# Side-chain changes in a minibinder against ectodysplasin-A

A tyrosine stood out on the target's β-sheet, nestled against leucine, phenylalanine and tyrosine side chains of a 73-residue minibinder. The target was ectodysplasin-A isoform X1 from Petaurus breviceps papuanus, possibly a single domain of it.

Target sequence: MNPKVFKLHPRSGELEVLVDGTYFIYSQVEVYYINFTDFASYEVVVDEKPFLQCTRSIETGKTNYNTCYTAGVCLLRAHQKLAVKMVHADISINMSRHSTFFGAIRLGEAPAS

Starting binder: MTVEVTVDDGVRRIELSYDKENKELRIILEFDTDDGRRRYTLDFPLEPGSPVEAVFVTANGAIELTLTVEDDD

The two are predicted to dock like this:
């Protein structure tokens, strides 16, 4: 019997943690500029509150796409949900790209002081 | 002494290993970026005793990993 630690909600893209803990959260998103805005940004949110933000500016001479990697450690309670949220509607995410992924690693119990 | 678990779909690799002497979890993330292939190595202090649980989510769904550190139960 292996209790699950994570539950992926495929339609919303939310990753639910099922166990209290300290979690390492990591993500990389390949963003494609639909137009030449000043920047492309996404957030990692915990229960709709921003936890991490990843921002890439327009690169001189290169406008096809960028990757944006971010990671952090976060204390999570059971049933909290992580999601990647685009900040701008004009920025597209291609989840099928090899450079786009999202994940979490439970490092330990919540009261590690 | 280390214990390892790897996900490798030919292009993206996640490697978890635990160093019992130093009590550190090593996470290796290796993947393609817009600047070429990158490898990130991260070390976290971690006491043994509980499995390290991880999930890796792509367009193809979630891949879950469990790294079990032997305690000589």
């Amino acid at each position: 019997m292996n209790p699950k630690v994570f539950k992926l909600h495929p339609r919303s893209g939310e990753l639910e943690v099922l166990v209290d803990g300290t979690y390492f959260i990591y993500s990389q998103v390949e963003v494609y500029y639909i137009n030449f805005t000043d920047f492309a940004s996404y957030e990692v949110v915990v229960d709709e509150k921003p936890f991490l933000q990843c921002t890439r500016s327009i690169e001189t001479g290169k406008t096809n796409y960028n990757t944006c990697y971010t990671a952090g450690v976060c204390l999570l309670r059971a049933h909290q949900k992580l999601a990647v949220k685009m900040v701008h509607a004009d920025i597209s995410i291609n989840m099928s790209r090899h450079s786009t992924f999202f994940g979490a690693i439970r490092l330990g119990e919540a009261p590690a002081s | 002494m280390t214990v390892e678990v790897t996900v490798d779909d030919g292009v993206r690799r996640i490697e978890l290993s635990y160093d019992k002497e130093n009590k550190e979890l090593r996470i290796i993330l290796e993947f393609d970026t817009d600047d070429g292939r990158r490898r990130y190595t991260l070390d976290f202090p971690l006491e043994p005793g509980s499995p390290v649980e991880a999930v890796f989510v792509t367009a193809n769904g979630a891949i879950e990993l469990t790294l079990t550190v032997e305690d000589d139960d």

All structures and outcomes here were predicted by computation, and none was tested experimentally. Each step applied the binder changes in its heading to the best design so far, called the parent, which was kept unless a replacement is stated.

## Step 1. p.Phe31Ile + p.Thr33His + p.Glu53Phe

Binder Phe31, in strand 3, lay against target Gln28, Tyr69 and Phe101, while the binder's loop residue Thr33 grazed the surface. Binder Glu53, in strand 5, touched target Val5 and paired backbones with target Arg106. With these changes, the predicted hold on the target loosened greatly. No reliable complex emerged, leaving the responsible change unidentified.

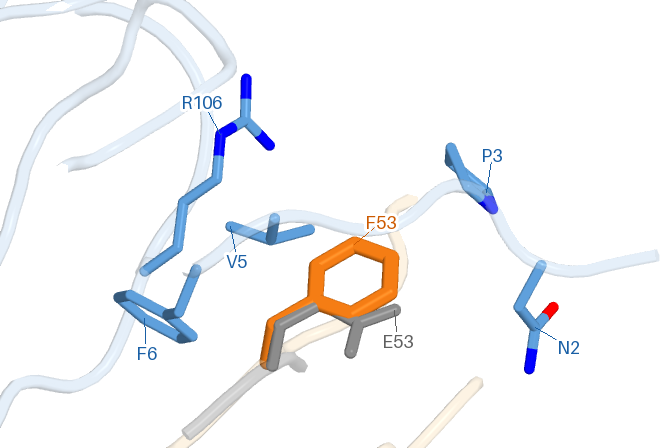
Binder p.Glu53Phe near target Val5 and Arg106, with the old side chain gray, the new one orange and target residues blue. Dashes in these pictures mark polar contacts in a single prediction; the description keeps to bonds found in a majority of the models.

## Step 2. p.Val11Asn + p.Ile27Tyr + p.Leu29Tyr + p.Ala54Val

The binder's loop residue Val11 touched target His98. Binder Ile27 (strand 3) and Ala54 (strand 5) met target Ile105, and binder Leu29 met target Tyr26 and Tyr69. The prediction was that this set weakened binding severely. The binder could not be placed with confidence; the tyrosines may have overcrowded the interface.

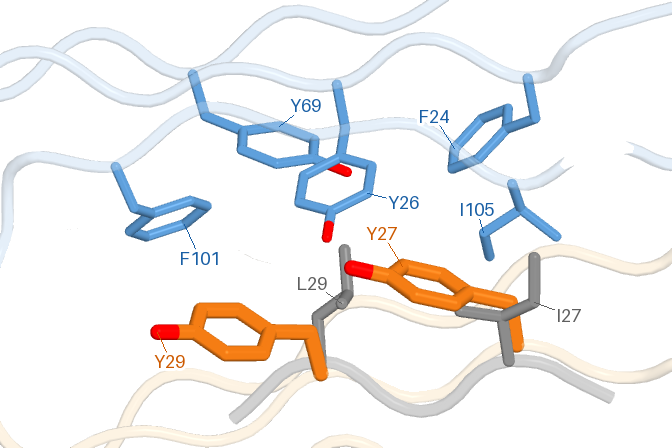
Binder p.Ile27Tyr + p.Leu29Tyr near target Tyr26, Tyr69 and Ile105.

## Step 3. p.Glu64Asp

Binder Glu64, in strand 6, brushed target Lys4 and Phe6. The change was expected to weaken the complex. Aspartate kept only a faint contact with target Phe6, suggesting that the shorter acid reached the lysine less easily.

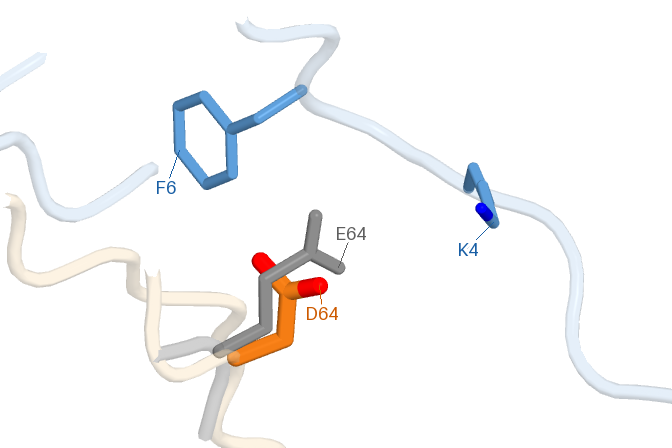
Binder p.Glu64Asp near target Lys4 and Phe6.

## Step 4. p.Leu25Val + p.Phe31Leu + p.Leu46Trp + p.Val55Met

Binder Leu25 (strand 3) and Leu46 (loop) skimmed target Leu107, and binder Phe31 occupied its aromatic patch. Binder Val55, in strand 5, rested against target Phe6, Leu15 and Ala104. The variant was predicted to bind far less avidly than the parent. Its placement was uncertain, though losing the ring or lengthening the valine could have spoiled the fit.

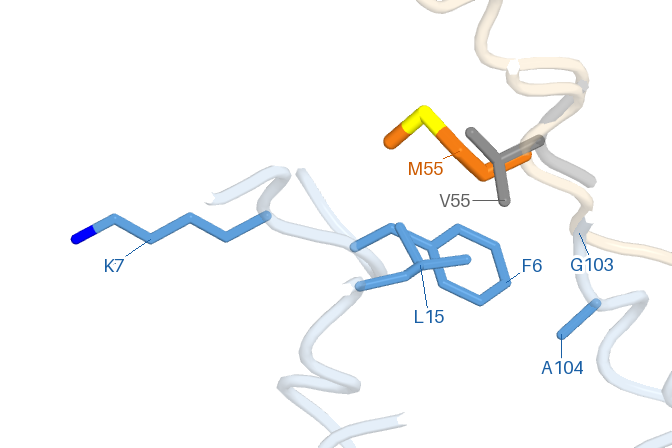
Binder p.Val55Met near target Phe6, Leu15 and Ala104.

## Step 5. p.Asp34Ser

Binder Asp34, in a loop, formed a salt bridge with target Arg56, touched target Asn66 and hydrogen-bonded to target Thr67. For p.Asp34Ser, predicted binding was higher, and the variant became the parent. Serine hydrogen-bonded to target Asn66 and Thr67, including the latter's backbone, while binder Asp35 took over the salt bridge. A small hydroxyl side chain probably suited this polar edge because its neighbour could supply the charge.

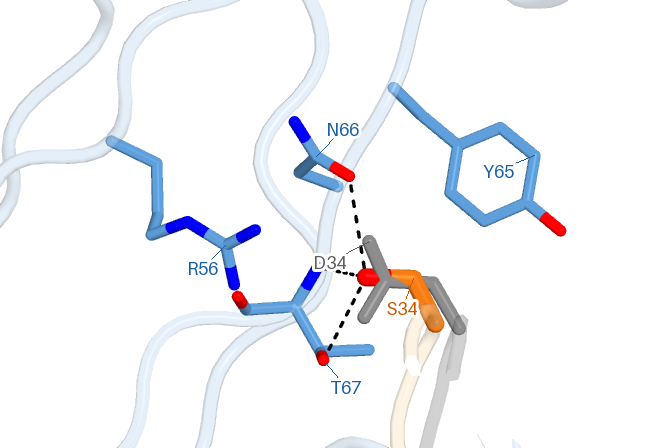
Binder p.Asp34Ser near target Arg56, Asn66 and Thr67.

## Step 6. p.Asp35Val + p.Ala54Val + p.Glu64Val

Binder Asp35 now paired with target Arg56, binder Ala54 touched target Ile105, and binder Glu64 lay near target Lys4 and Phe6. With valine at each position, the modelled hold loosened sharply. No dependable arrangement was found. Removing acids near positively charged target residues was a plausible cause.

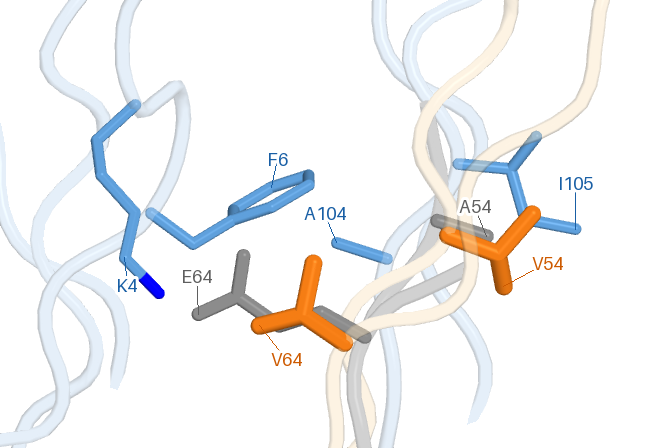
Binder p.Ala54Val + p.Glu64Val, overlaid on the parent's pose, near target Lys4, Phe6 and Ile105.

## Step 7. p.Phe31Leu

The ring of binder Phe31 spanned target Gln28, Tyr69 and Phe101. The calculation suggested that this change alone weakened binding greatly. Leucine still met the aromatic residues but lost target Gln28. A broad, flat ring was probably needed to fill this space, consistent with steps 1 and 4.

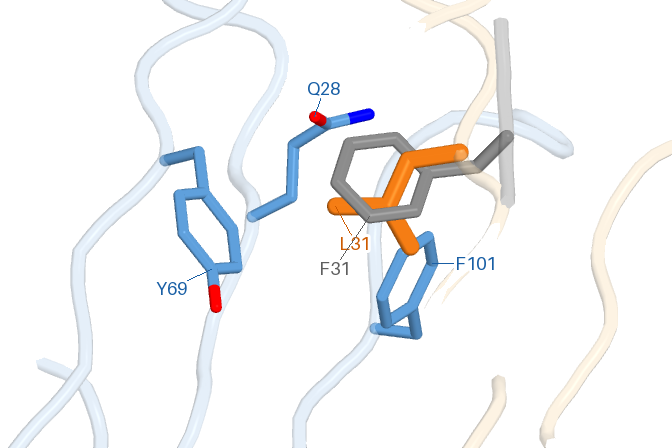
Binder p.Phe31Leu near target Gln28, Tyr69 and Phe101.

## Step 8. p.Phe31Met + p.Val55Tyr + p.Val57Phe + p.Glu64Met

Binder Val55 and Val57 paired backbones with target Ala104 and Phe102, respectively, and both touched target Leu15. Binder Phe31 filled the aromatic patch, while binder Glu64 sat at the rim. These changes were expected to weaken the complex severely. No convincing binding mode remained, perhaps because the central ring was removed, strand 5 was crowded, or both.

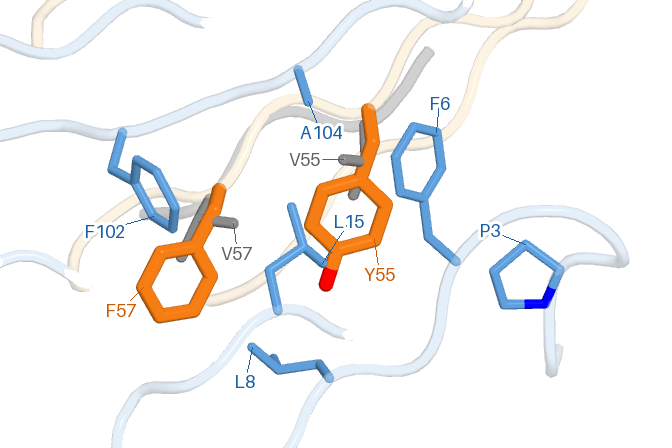
Binder p.Val55Tyr + p.Val57Phe near target Phe6, Leu8, Leu15 and Phe102.

## Step 9. p.Val55Thr + p.Val57Phe + p.Glu64Asp

The same binder valines together covered target Phe6, Leu8 and Leu15, with binder Glu64 grazing target Lys4 and Phe6. The variant was predicted to bind much less avidly than the parent. Binder Thr55 kept its backbone pairing but lost target Leu15. Binder Phe57 reached target Gly103 but lost the backbone bond to target Phe102, and binder Asp64 made no lasting contact. Added polarity and bulk may both have unsettled the paired strands.

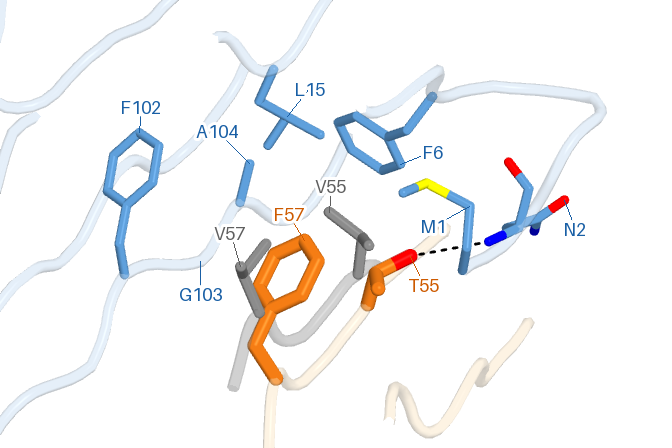
Binder p.Val55Thr + p.Val57Phe near target Phe6, Leu15, Phe102 and Ala104.

## Step 10. p.Val11Glu + p.Leu42Tyr + p.Glu53Ser

Binder Val11, Leu42 (strand 4) and Glu53 touched target His98, Phe24 and Val5, respectively. For this combination, computed binding was higher, and it became the parent. Those contacts persisted, and binder Tyr42 added a hydrogen bond to target Tyr69, although binder Leu29 lost target Phe24. The new bond may have helped, but this step did not separate the changes.

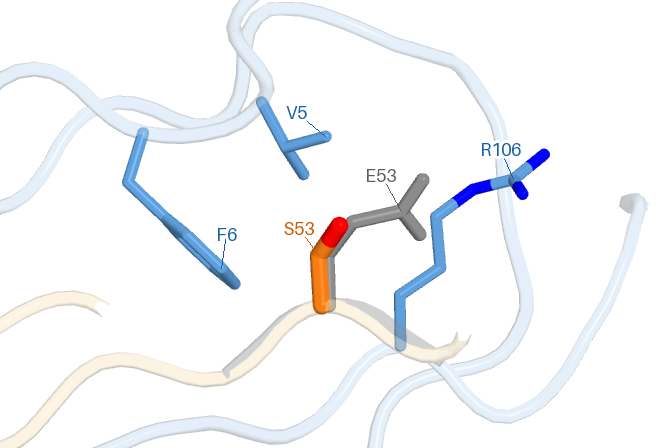
Binder p.Glu53Ser near target Val5, Phe6 and Arg106.

## Step 11. p.Ala59Thr

Binder Ala59, in the loop after strand 5, rested on target Met95. With p.Ala59Thr, the predicted hold loosened. Threonine added a hydrogen bond to that methionine's backbone, but binder Ala62 parted from target Leu8. The branched side chain may have shifted the loop at the expense of nonpolar contact.

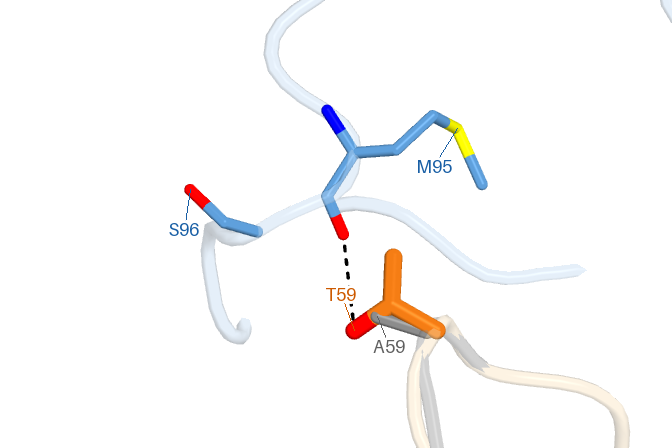
Binder p.Ala59Thr near target Met95 and Ser96.

## Step 12. p.Thr58Trp

Binder Thr58, in the same loop, scarcely reached target Met95 and Phe101. The expectation from modelling was that tryptophan weakened binding. It settled against target Phe101, but binder Ala62 again lost target Leu8, suggesting that this loop accommodated bulk poorly.

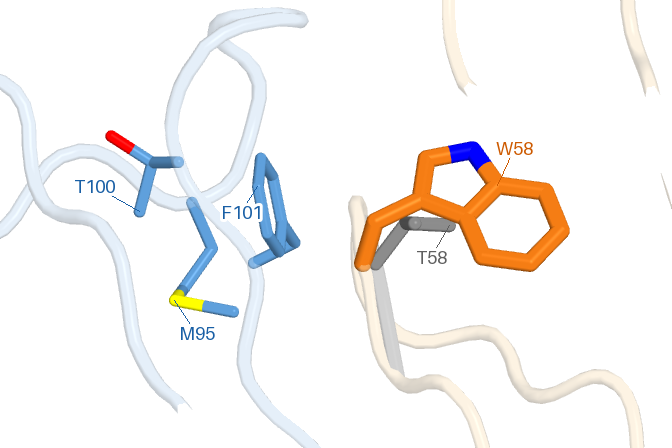
Binder p.Thr58Trp near target Met95, Thr100 and Phe101.

## Step 13. p.Tyr42Phe

Binder Tyr42 lay on target Phe24 and hydrogen-bonded to target Tyr69. Removing its hydroxyl was expected to weaken the complex. Phenylalanine kept the ring contact without the hydrogen bond, which implied that the bond itself contributed.

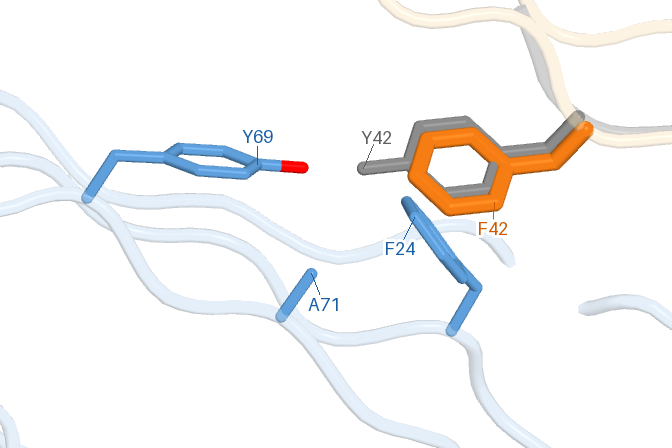
Binder p.Tyr42Phe near target Phe24, Tyr69 and Ala71.

## Step 14. p.Val52Trp

Binder Val52, in strand 5, lightly touched target Ile105 and Arg106. The variant was predicted to bind far less avidly than the parent. Tryptophan only grazed target Arg106. Binder Leu29 and Leu46 gained target Phe24 and Leu107, respectively, while binder Ala62 lost target Leu8. These shifts did not readily explain so large a loss.

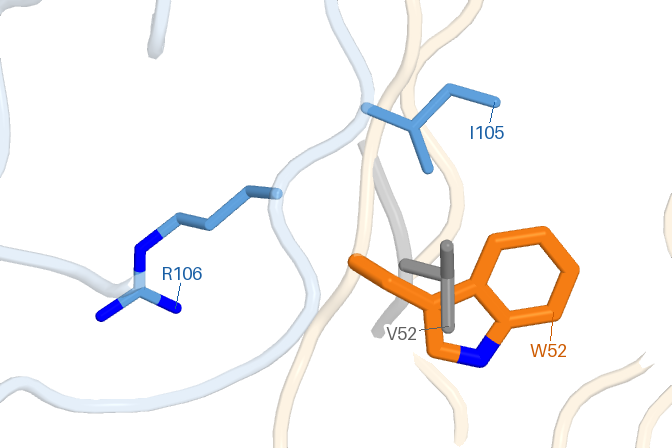
Binder p.Val52Trp near target Ile105 and Arg106.

## Step 15. p.Leu16Phe + p.Ile27Val + p.Tyr42Lys

Binder Leu16 (strand 2) and Ile27 met target Ile105. The isoleucine also shared target Phe24 with binder Tyr42, the partner of target Tyr69. For this set, predicted binding was lower. Target Ile105 stayed covered, but valine lost target Phe24, and lysine merely brushed that ring and lacked the hydrogen bond. Binder Phe44 and Ala62 also lost target Val73 and Leu8, respectively. Thinner hydrophobic packing probably contributed.

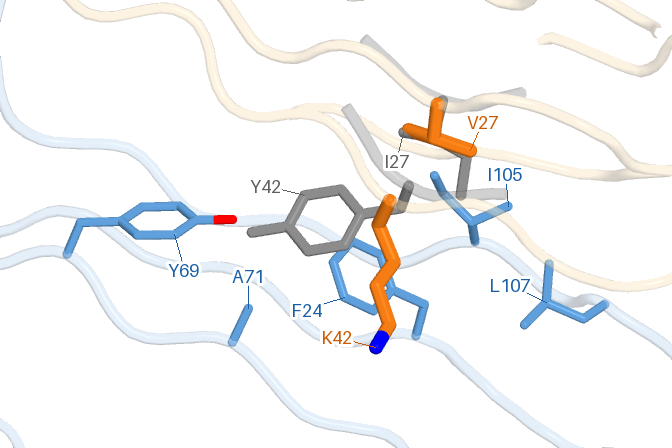
Binder p.Ile27Val + p.Tyr42Lys near target Phe24, Tyr69 and Ile105.

## Step 16. p.Asp8Gln + p.Pro51Arg + p.Ala54Val + p.Phe56Leu

Binder Asp8, in strand 1, had no stable target partner. In strand 5, binder Pro51 grazed target Asn2, binder Ala54 met target Ile105, and binder Phe56 met target Tyr26 and Phe101. With these changes, the predicted hold tightened, and all were kept.

Glutamine remained unengaged, arginine skimmed target Pro3 and Arg106, and valine and leucine retained their predecessors' partners. Binder Leu29, Val55 and Val57 gained target Phe24, Gly103 and Leu15, respectively, while binder Arg12 stopped packing against target His98. Strand 5 may have seated more closely, though no single change could be credited.

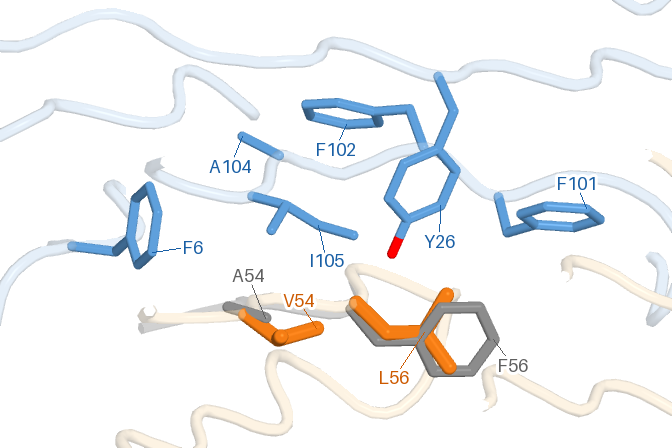
Binder p.Phe56Leu + p.Ala54Val near target Tyr26, Phe101 and Ile105.

## The final design and what the predictions favored

Step 16 gave the best design, which also carried the changes from steps 5 and 10. It was predicted to bind far better than the start, with a confidently modelled interface.

Final binder: MTVEVTVQDGERRIELSYDKENKELRIILEFDTSDGRRRYTYDFPLEPGSRVSVVLVTANGAIELTLTVEDDD

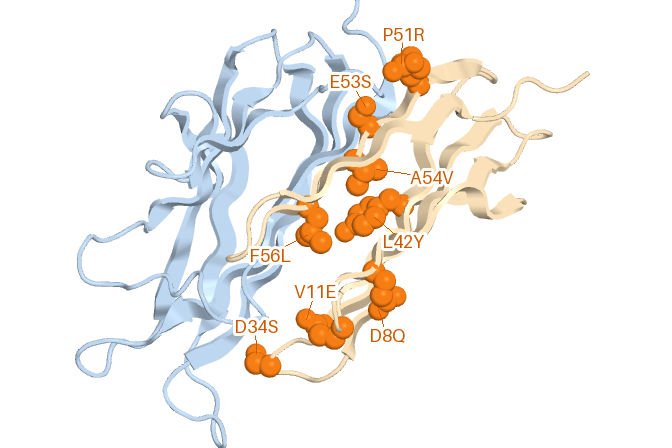
The final complex, with the target pale blue, the binder pale orange and side chains that differ from the start as orange spheres.

The predictions favored a binder whose strand 5 paired backbones with target Phe102, Ala104 and Arg106, with compact, nonpolar valines at binder positions 55 and 57. Beside it, binder Ile27, Leu29 and Phe44 covered the hydrophobic sheet. Target Tyr69 was best served by a phenylalanine ring at binder position 31 and a hydrogen-bonding tyrosine at 42. At the edges, the preferred binder residues were serine at 34, an acid at 35 facing target Arg56 and Lys62, and glutamate rather than aspartate at 64.

The predictions argued against aliphatic residues at binder position 31, loss of the hydroxyl at 42, tryptophan at 52 or 58, and threonine at 59. Larger residues at 55 and 57, threonine at 55, and tyrosines at 27 and 29 also looked best avoided, although these were tried only alongside other changes.